Scientist: The target is a bacterial DUF2442 domain-containing protein: MIKIIQAETIGQHQLRLVFSDGTQGTYDFGKIIARNTVLTQALNDPVFFNAHFIELGALCWKNGLEFSPTALHRELQDMGKLTETQKAA

The starting nanobody, numbered sequentially along its chain, is: QWQLVESGGGLVQAGGSLRLSCTASGFTFSDLNLGWYRQTAGNEREWVAFIFRSGRTFYADSVKGRFTISRDNAKNTVYLQMNSLKPEDTAVYYCAAYDAFDLDAVLYWGQGTPVTVSS

Predicted complex (target, then binder):
């Protein structure tokens, strides 16, 4: 089962996500935020955006937002944005 | 077809207690983060409390220590136990659900249950 083991803010609305299968990628929440829903409006505040946390391997914010690790992983994979966390042996 | 149905609202004296319930259908309940918002006339909906599918809970400062959110996944139900009620808690209380597999990041809303706290 794919889990997010680390999330790091690296830009406006951008998180670097490290997954349990040894992959990583940068996810841009700009499209999701542009939907301008009750939940996603809070992400426009950089302090709130940076207060993300991982619960049960999922990416969360305390206002109820939660993103499935499997869904985020699949979207990054479909966009060709997943890379190996370690390349050198 | 999904549905969220609130119950348990009504009239109560200040200092009293109420327990709100919200039953969800048409979802995989264990995948939902669930919570409560409330709304007074002429104002925006105010976040009250949320319980994550992990069981972790978060509360608005105005209700901490008085309200308790809980869930029963076997009954597809989220509860809000409201103790030490004040007249300022008077509002329509809305059940809210977020499905973690829905990348649209949209809350699903119930129709609301009115709560009136009299002095």
């Amino acid at each position: 089962m794919i889990k997010i083991i680390q999330a790091e803010t690296i830009g406006q609305h951008q998180l670097r996500l490290v997954f349990s299968d040894g992959t990583q990628g940068t996810y841009d929440f700009g499209k999701i935020i542009a939907r301008n829903t009750v939940l996603t409006q809070a992400l426009n505040d950089p302090v709130f955006f940076n207060a993300h946390f991982i619960e049960l391997g999922a990416l969360c914010w305390k206002n109820g937002l939660e993103f499935s690790p499997t869904a985020l992983h699949r979207e990054l994979q479909d966009m060709g944005k997943l890379t190996e966390t370690q390349k050198a042996a | 077809q999904w549905q969220l149905v609130e119950s348990g609202g009504g009239l109560v004296q200040a200092g009293g207690s109420l327990r709100l319930s919200c039953t969800a259908s048409g979802f995989t309940f264990s995948d939902l983060n669930l919570g409560w918002y409330r709304q007074t006339a002429g104002n925006e909906r105010e976040w009250v409390a949320f319980i994550f599918r992990s069981g972790r809970t978060f509360y608005a400062d105005s209700v901490k220590g008085r309200f308790t959110i809980s869930r029963d996944n076997a009954k597809n139900t989220v509860y809000l136990q409201m103790n030490s009620l004040k007249p300022e808690d008077t509002a329509v209380y809305y059940c809210a659900a977020y499905d973690a597999f829905d990348l649209d990041a949209v809350l699903y809303w119930g129709q609301g249950t009115p709560v009136t706290v009299s002095s």

Colleague: Every structure and binding outcome here is predicted, and none is measured.

Scientist: Imagine a candidate that differs from the starting sequence only by Y98I. How does its affinity compare?

Colleague: It is predicted to be lower. In the binder's CDR3, Tyr98 lies against target Leu39, Leu65 and Glu66 and hydrogen-bonds to the Glu66 backbone. Isoleucine yields no reliable pose, perhaps because it lacks both ring and hydroxyl.

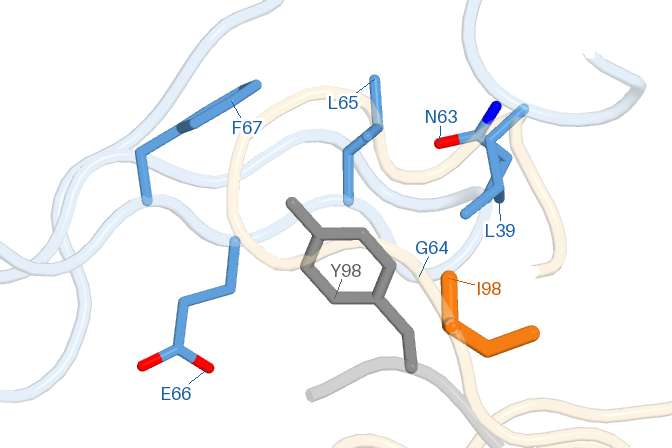
Y98I is overlaid on the parent pose, old side chain gray and new orange, with target residues including Leu39, Leu65 and Glu66 in blue. The close-ups each come from a single predicted structure, whose polar contacts are dashed; a bond that most other predictions lack is treated as absent in the text.

Scientist: Would L107I bind less well than the parent sequence?

Colleague: Yes, by prediction. CDR3's Leu107 rests on target Val38 and Leu39. The candidate's placement is uncertain, but isoleucine is similarly hydrophobic, so its branching near the backbone may be the problem.

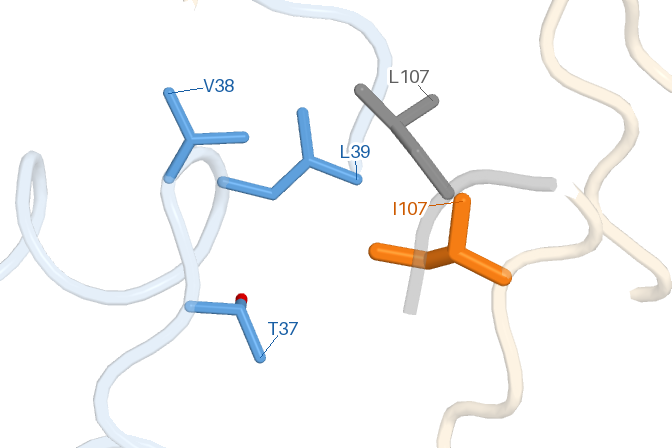
L107I is shown with target Thr37, Val38 and Leu39.

Scientist: If the parent sequence acquires N33I, which way does binding move?

Colleague: Downward, the prediction says. Asn33 in CDR1 hydrogen-bonds to target Glu66 and the Gly64 backbone. No dependable pose emerges, plausibly because isoleucine's side chain can make neither bond.

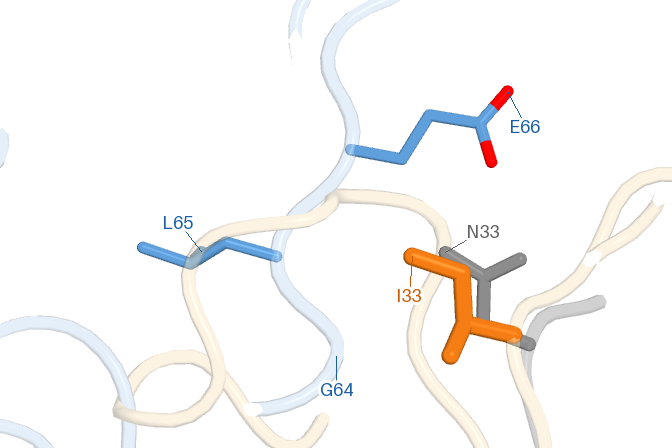
N33I is overlaid on the parent pose near target Gly64 and Glu66.

Scientist: How does affinity compare with F58L?

Colleague: Predicted affinity is lower. Phe58 in CDR2 contacts target Phe53 and Lys62. Leucine's contacts are uncertain, but it may cover that ring and lysine's long chain less fully.

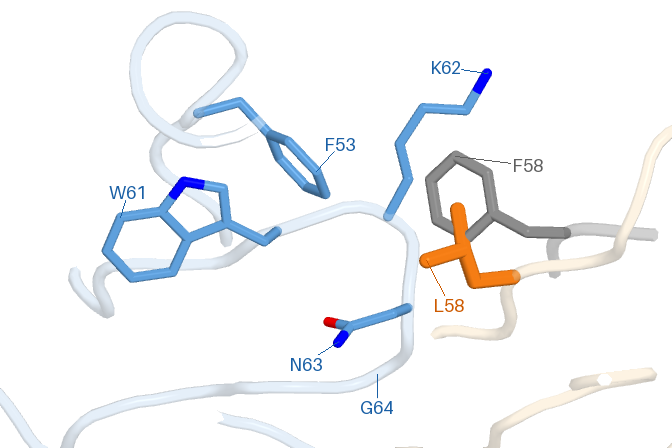
F58L appears beside target Phe53 and Lys62.

Scientist: Would R53H bind less well?

Colleague: Yes, that is the prediction. CDR2's Arg53 lies against target Glu66 and forms a salt bridge with it. Histidine gives no trustworthy pose; being shorter and mostly neutral, it probably cannot replace that pairing.

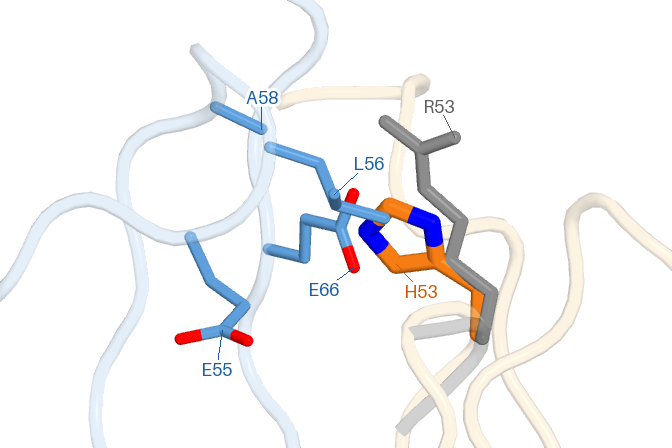
R53H is overlaid on the parent pose near target Leu56 and Glu66.

Scientist: Which way does F52Y move binding?

Colleague: Downward, as modelled. Phe52 in CDR2 nestles among target Phe53, Cys60, Lys62 and Gly64. The added hydroxyl may lack room or a polar partner, though the pose is too uncertain to tell.

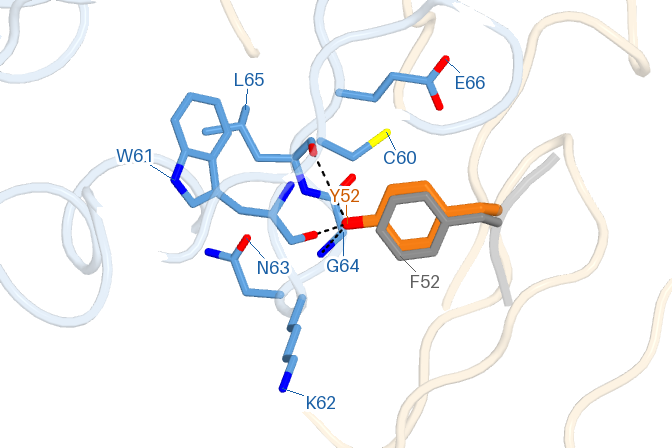
F52Y is shown with target Cys60, Lys62 and Gly64.

Scientist: Imagine F52L instead. How does that compare?

Colleague: Expected affinity is again below the parent sequence's, with no settled pose. Leucine keeps the hydrophobicity but loses the flat ring. Together, these two changes suggest a site fitted to phenylalanine.

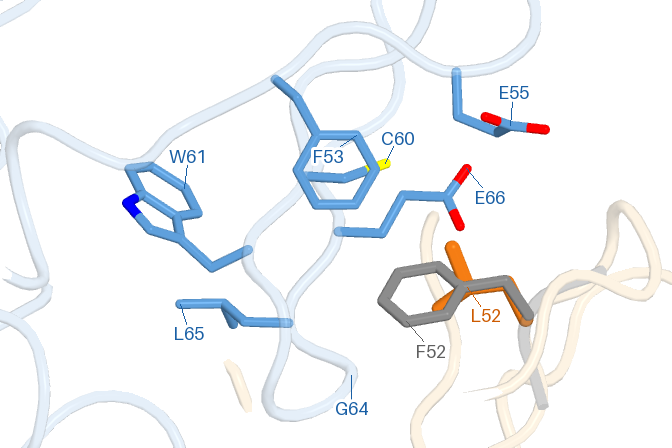
F52L appears with target Phe53, Cys60 and Gly64.

Scientist: Would L107F bind less well?

Colleague: Yes, predicted binding weakens, and the candidate cannot be placed reliably. With both isoleucine and the larger phenylalanine falling short, target Val38 and Leu39 seem to prefer leucine's shape.

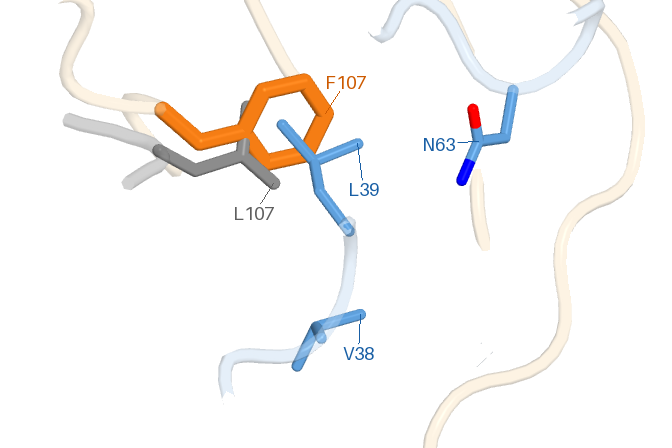
L107F is shown near target Val38, Leu39 and Asn63.

Scientist: Where does binding go with F52Y and Y98L together?

Colleague: Down, by prediction, with no clear pose. F52Y is already unfavorable alone. Leucine at binder position 98 also lacks tyrosine's ring and hydroxyl, but its share cannot be separated.

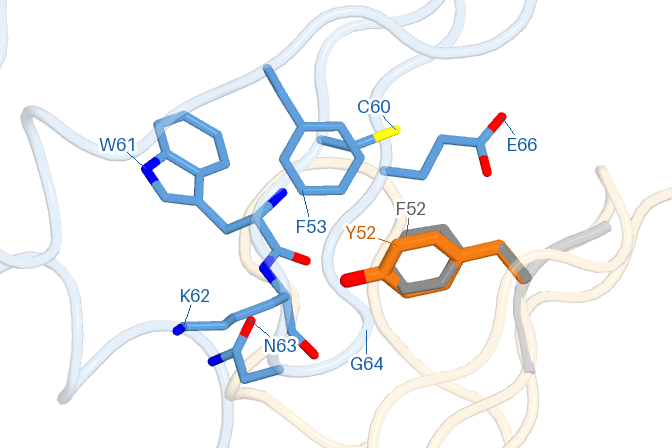
F52Y is overlaid on the parent pose near target Phe53, Cys60 and Lys62.

Scientist: Imagine A100G with D104S, both in CDR3. How does affinity compare?

Colleague: It is predicted to be far higher, and this becomes the parent sequence. Binder Ala100 contacts target Glu66 and shares a backbone hydrogen bond with Ser68, whereas glycine only grazes them. Binder Asp104 lies against target Arg35 in a salt bridge; with serine, a backbone hydrogen bond takes its place. Elsewhere, binder Arg53 gains contact with target Leu56, and binder Leu103 with target Leu72. Smaller residues may let the loop settle better, but neither change can be credited alone.

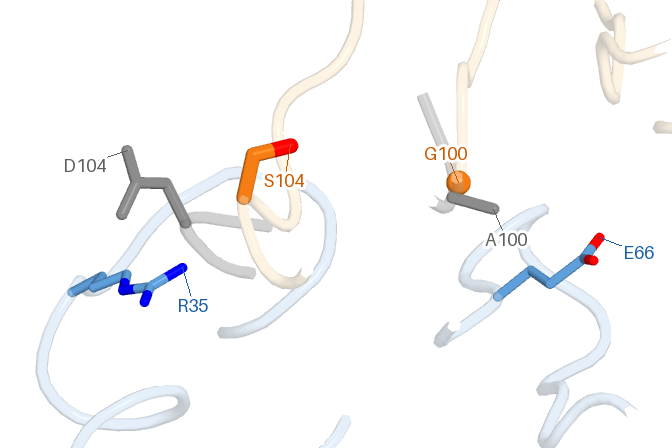
A100G and D104S are shown with target Arg35 and Glu66.

Scientist: Would R53Y with L103D bind less well than this new parent sequence?

Colleague: Yes, far less well by prediction, and without a credible pose. Tyrosine cannot keep Arg53's salt bridge to target Glu66. Leu103 in CDR3 sits against target Phe67, Ala71 and Leu72, a hydrophobic patch where aspartate's charge is probably costly. Either change could dominate.

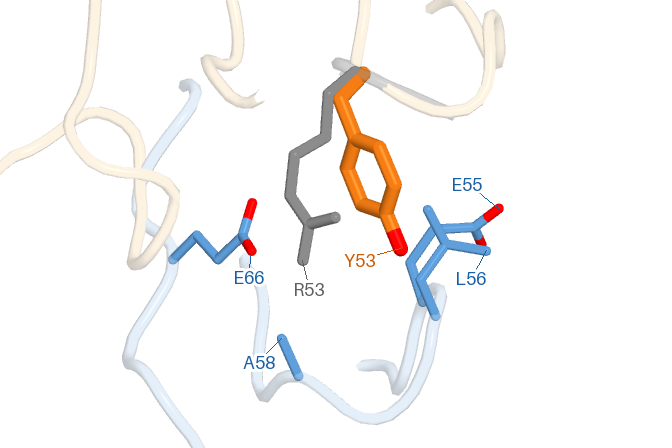
R53Y is overlaid on the parent pose near target Leu56 and Glu66.

Scientist: If the parent sequence acquires V106I, which way does binding move?

Colleague: Upward in the prediction, so this change is carried forward. CDR3's Val106 only brushes target Leu39, and isoleucine brushes Thr37 as well. Such light contacts do not explain the gain.

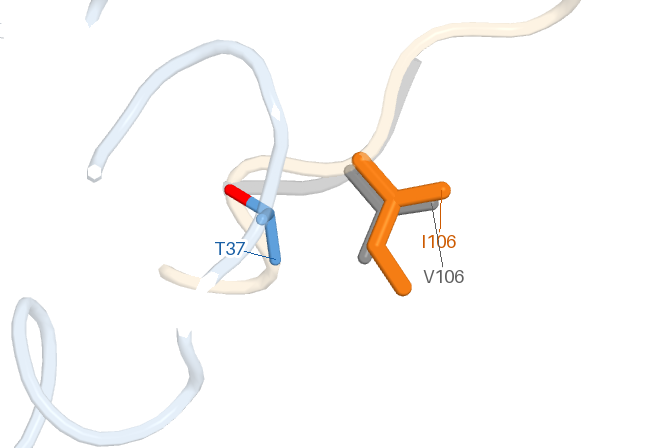
V106I appears beside target Thr37.

Scientist: How does a candidate with Y98N and S104V compare?

Colleague: Its computed affinity is lower. Binder Asn98 hydrogen-bonds to the target's Gly64 backbone but gives up tyrosine's contacts with Leu39, Leu65 and Glu66. Val104, like serine, hardly meets the target. Binder Tyr37 gains a bond to the target's Asn63 backbone, while binder Asn33 loses its Gly64 bond and Phe52 its Lys62 contact. The missing ring is a plausible cause, though not isolated here.

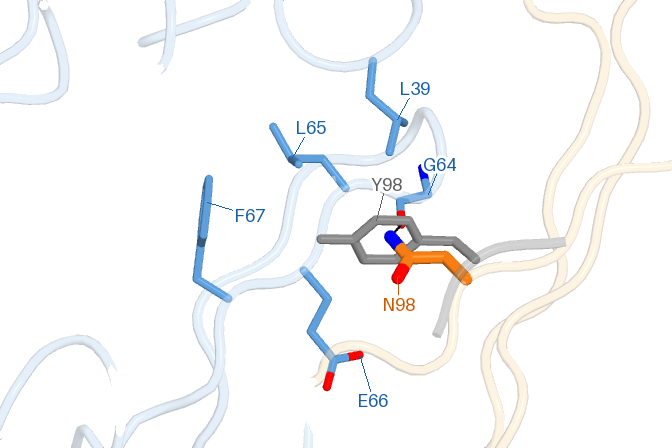
Y98N is shown with target Leu39, Gly64, Leu65 and Glu66.

Scientist: Would G100P with D102S bind less well?

Colleague: Yes, as modelled. Binder Pro100 regains alanine's contact with target Glu66 and backbone bond to Ser68. Position 102, also in CDR3, stays peripheral, and binder Leu103 loses a contact with target Glu75. Proline's rigidity might hold the loop less favorably despite the added local contacts.

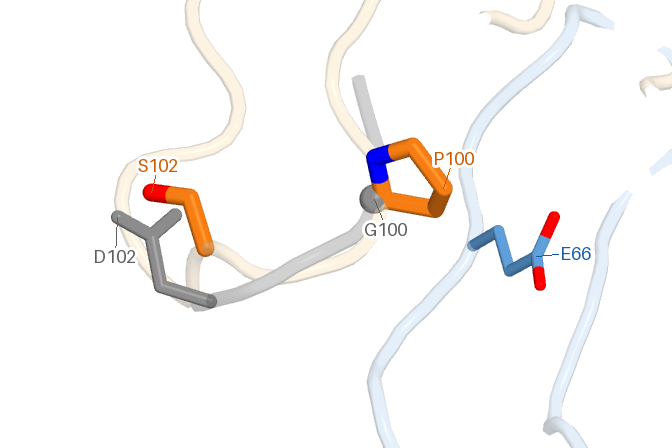
G100P and D102S appear with target Glu66.

Scientist: Which direction does binding take with Y98K and S104Y?

Colleague: Steeply downward, by prediction. Binder Lys98 keeps the contact with target Leu39 and the bond to the Glu66 backbone, but loses the packing against Leu65 and Glu66. Binder Tyr104 now leans on target Arg35, while Leu103 loses its backbone bond to that arginine. A flexible chain may replace the ring poorly, and bulk at 104 may disturb the loop.

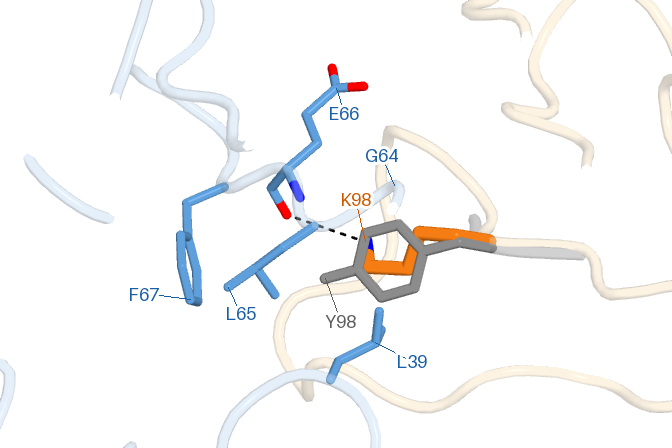
Y98K is shown with target Leu39, Leu65 and Glu66.

Scientist: Imagine G100P with A105V. How does affinity compare?

Colleague: It is predicted to be much lower. Proline again engages target Glu66 and Ser68. CDR3's Ala105 touches target Phe67 and bonds through its backbone to Thr37. Valine loses that bond while contacting target Leu39, Thr40, Leu65 and Phe67, and binder Phe52 loses target Lys62. The extra bulk may displace a stiffened loop, but the two effects are not separated.

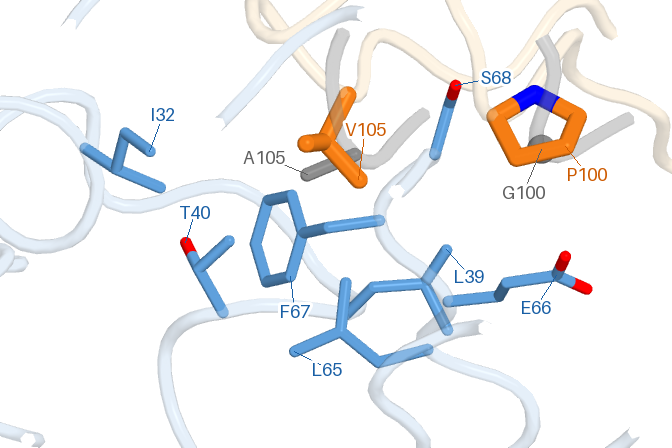
A105V and G100P appear with target Leu39, Thr40, Leu65, Glu66, Phe67 and Ser68.

Scientist: Which candidate is best overall?

Colleague: The one carrying A100G, D104S and V106I, predicted to bind far better than the start, with moderate confidence in its interface: QWQLVESGGGLVQAGGSLRLSCTASGFTFSDLNLGWYRQTAGNEREWVAFIFRSGRTFYADSVKGRFTISRDNAKNTVYLQMNSLKPEDTAVYYCAAYDGFDLSAILYWGQGTPVTVSS

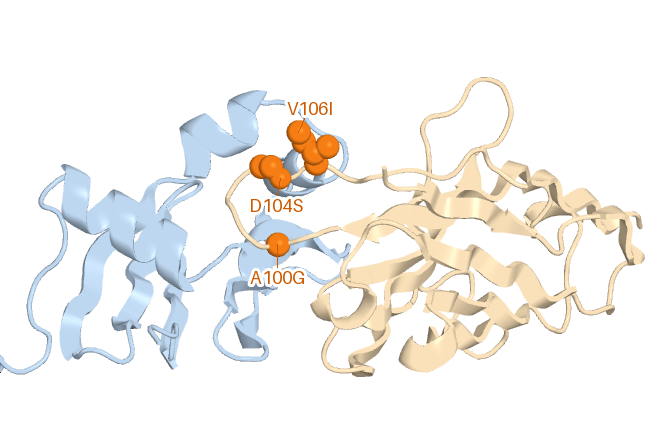
The whole final complex shows the target in pale blue, the binder in pale orange and side chains that differ from the start as orange spheres.

Scientist: What does this target want from a binder?

Colleague: Along the target's strands, the predictions favor aromatic binder residues: Phe52 and Phe58 against target Phe53 and Lys62, and Tyr98 against Leu65 and Glu66. They also favor polar partners for the target's acids, with binder Asn33 and Arg53 at Glu66. Binder Ser54 and Arg56 serve Glu55, though neither is varied.

The hydrophobic patches appear to suit leucine: binder Leu103 on target Phe67, Ala71 and Leu72, and binder Leu107 on Val38 and Leu39, with framework Tyr37 and Trp109 also covering Val38. Elsewhere in CDR3, the predictions favor small residues at 100, 104 and 105, judging only from paired changes, and isoleucine at 106. They disfavor replacing those key aromatics, removing Glu66's partners or reshaping Leu107, as well as combinations that put charge at 103, proline at 100 or bulk at 104 or 105.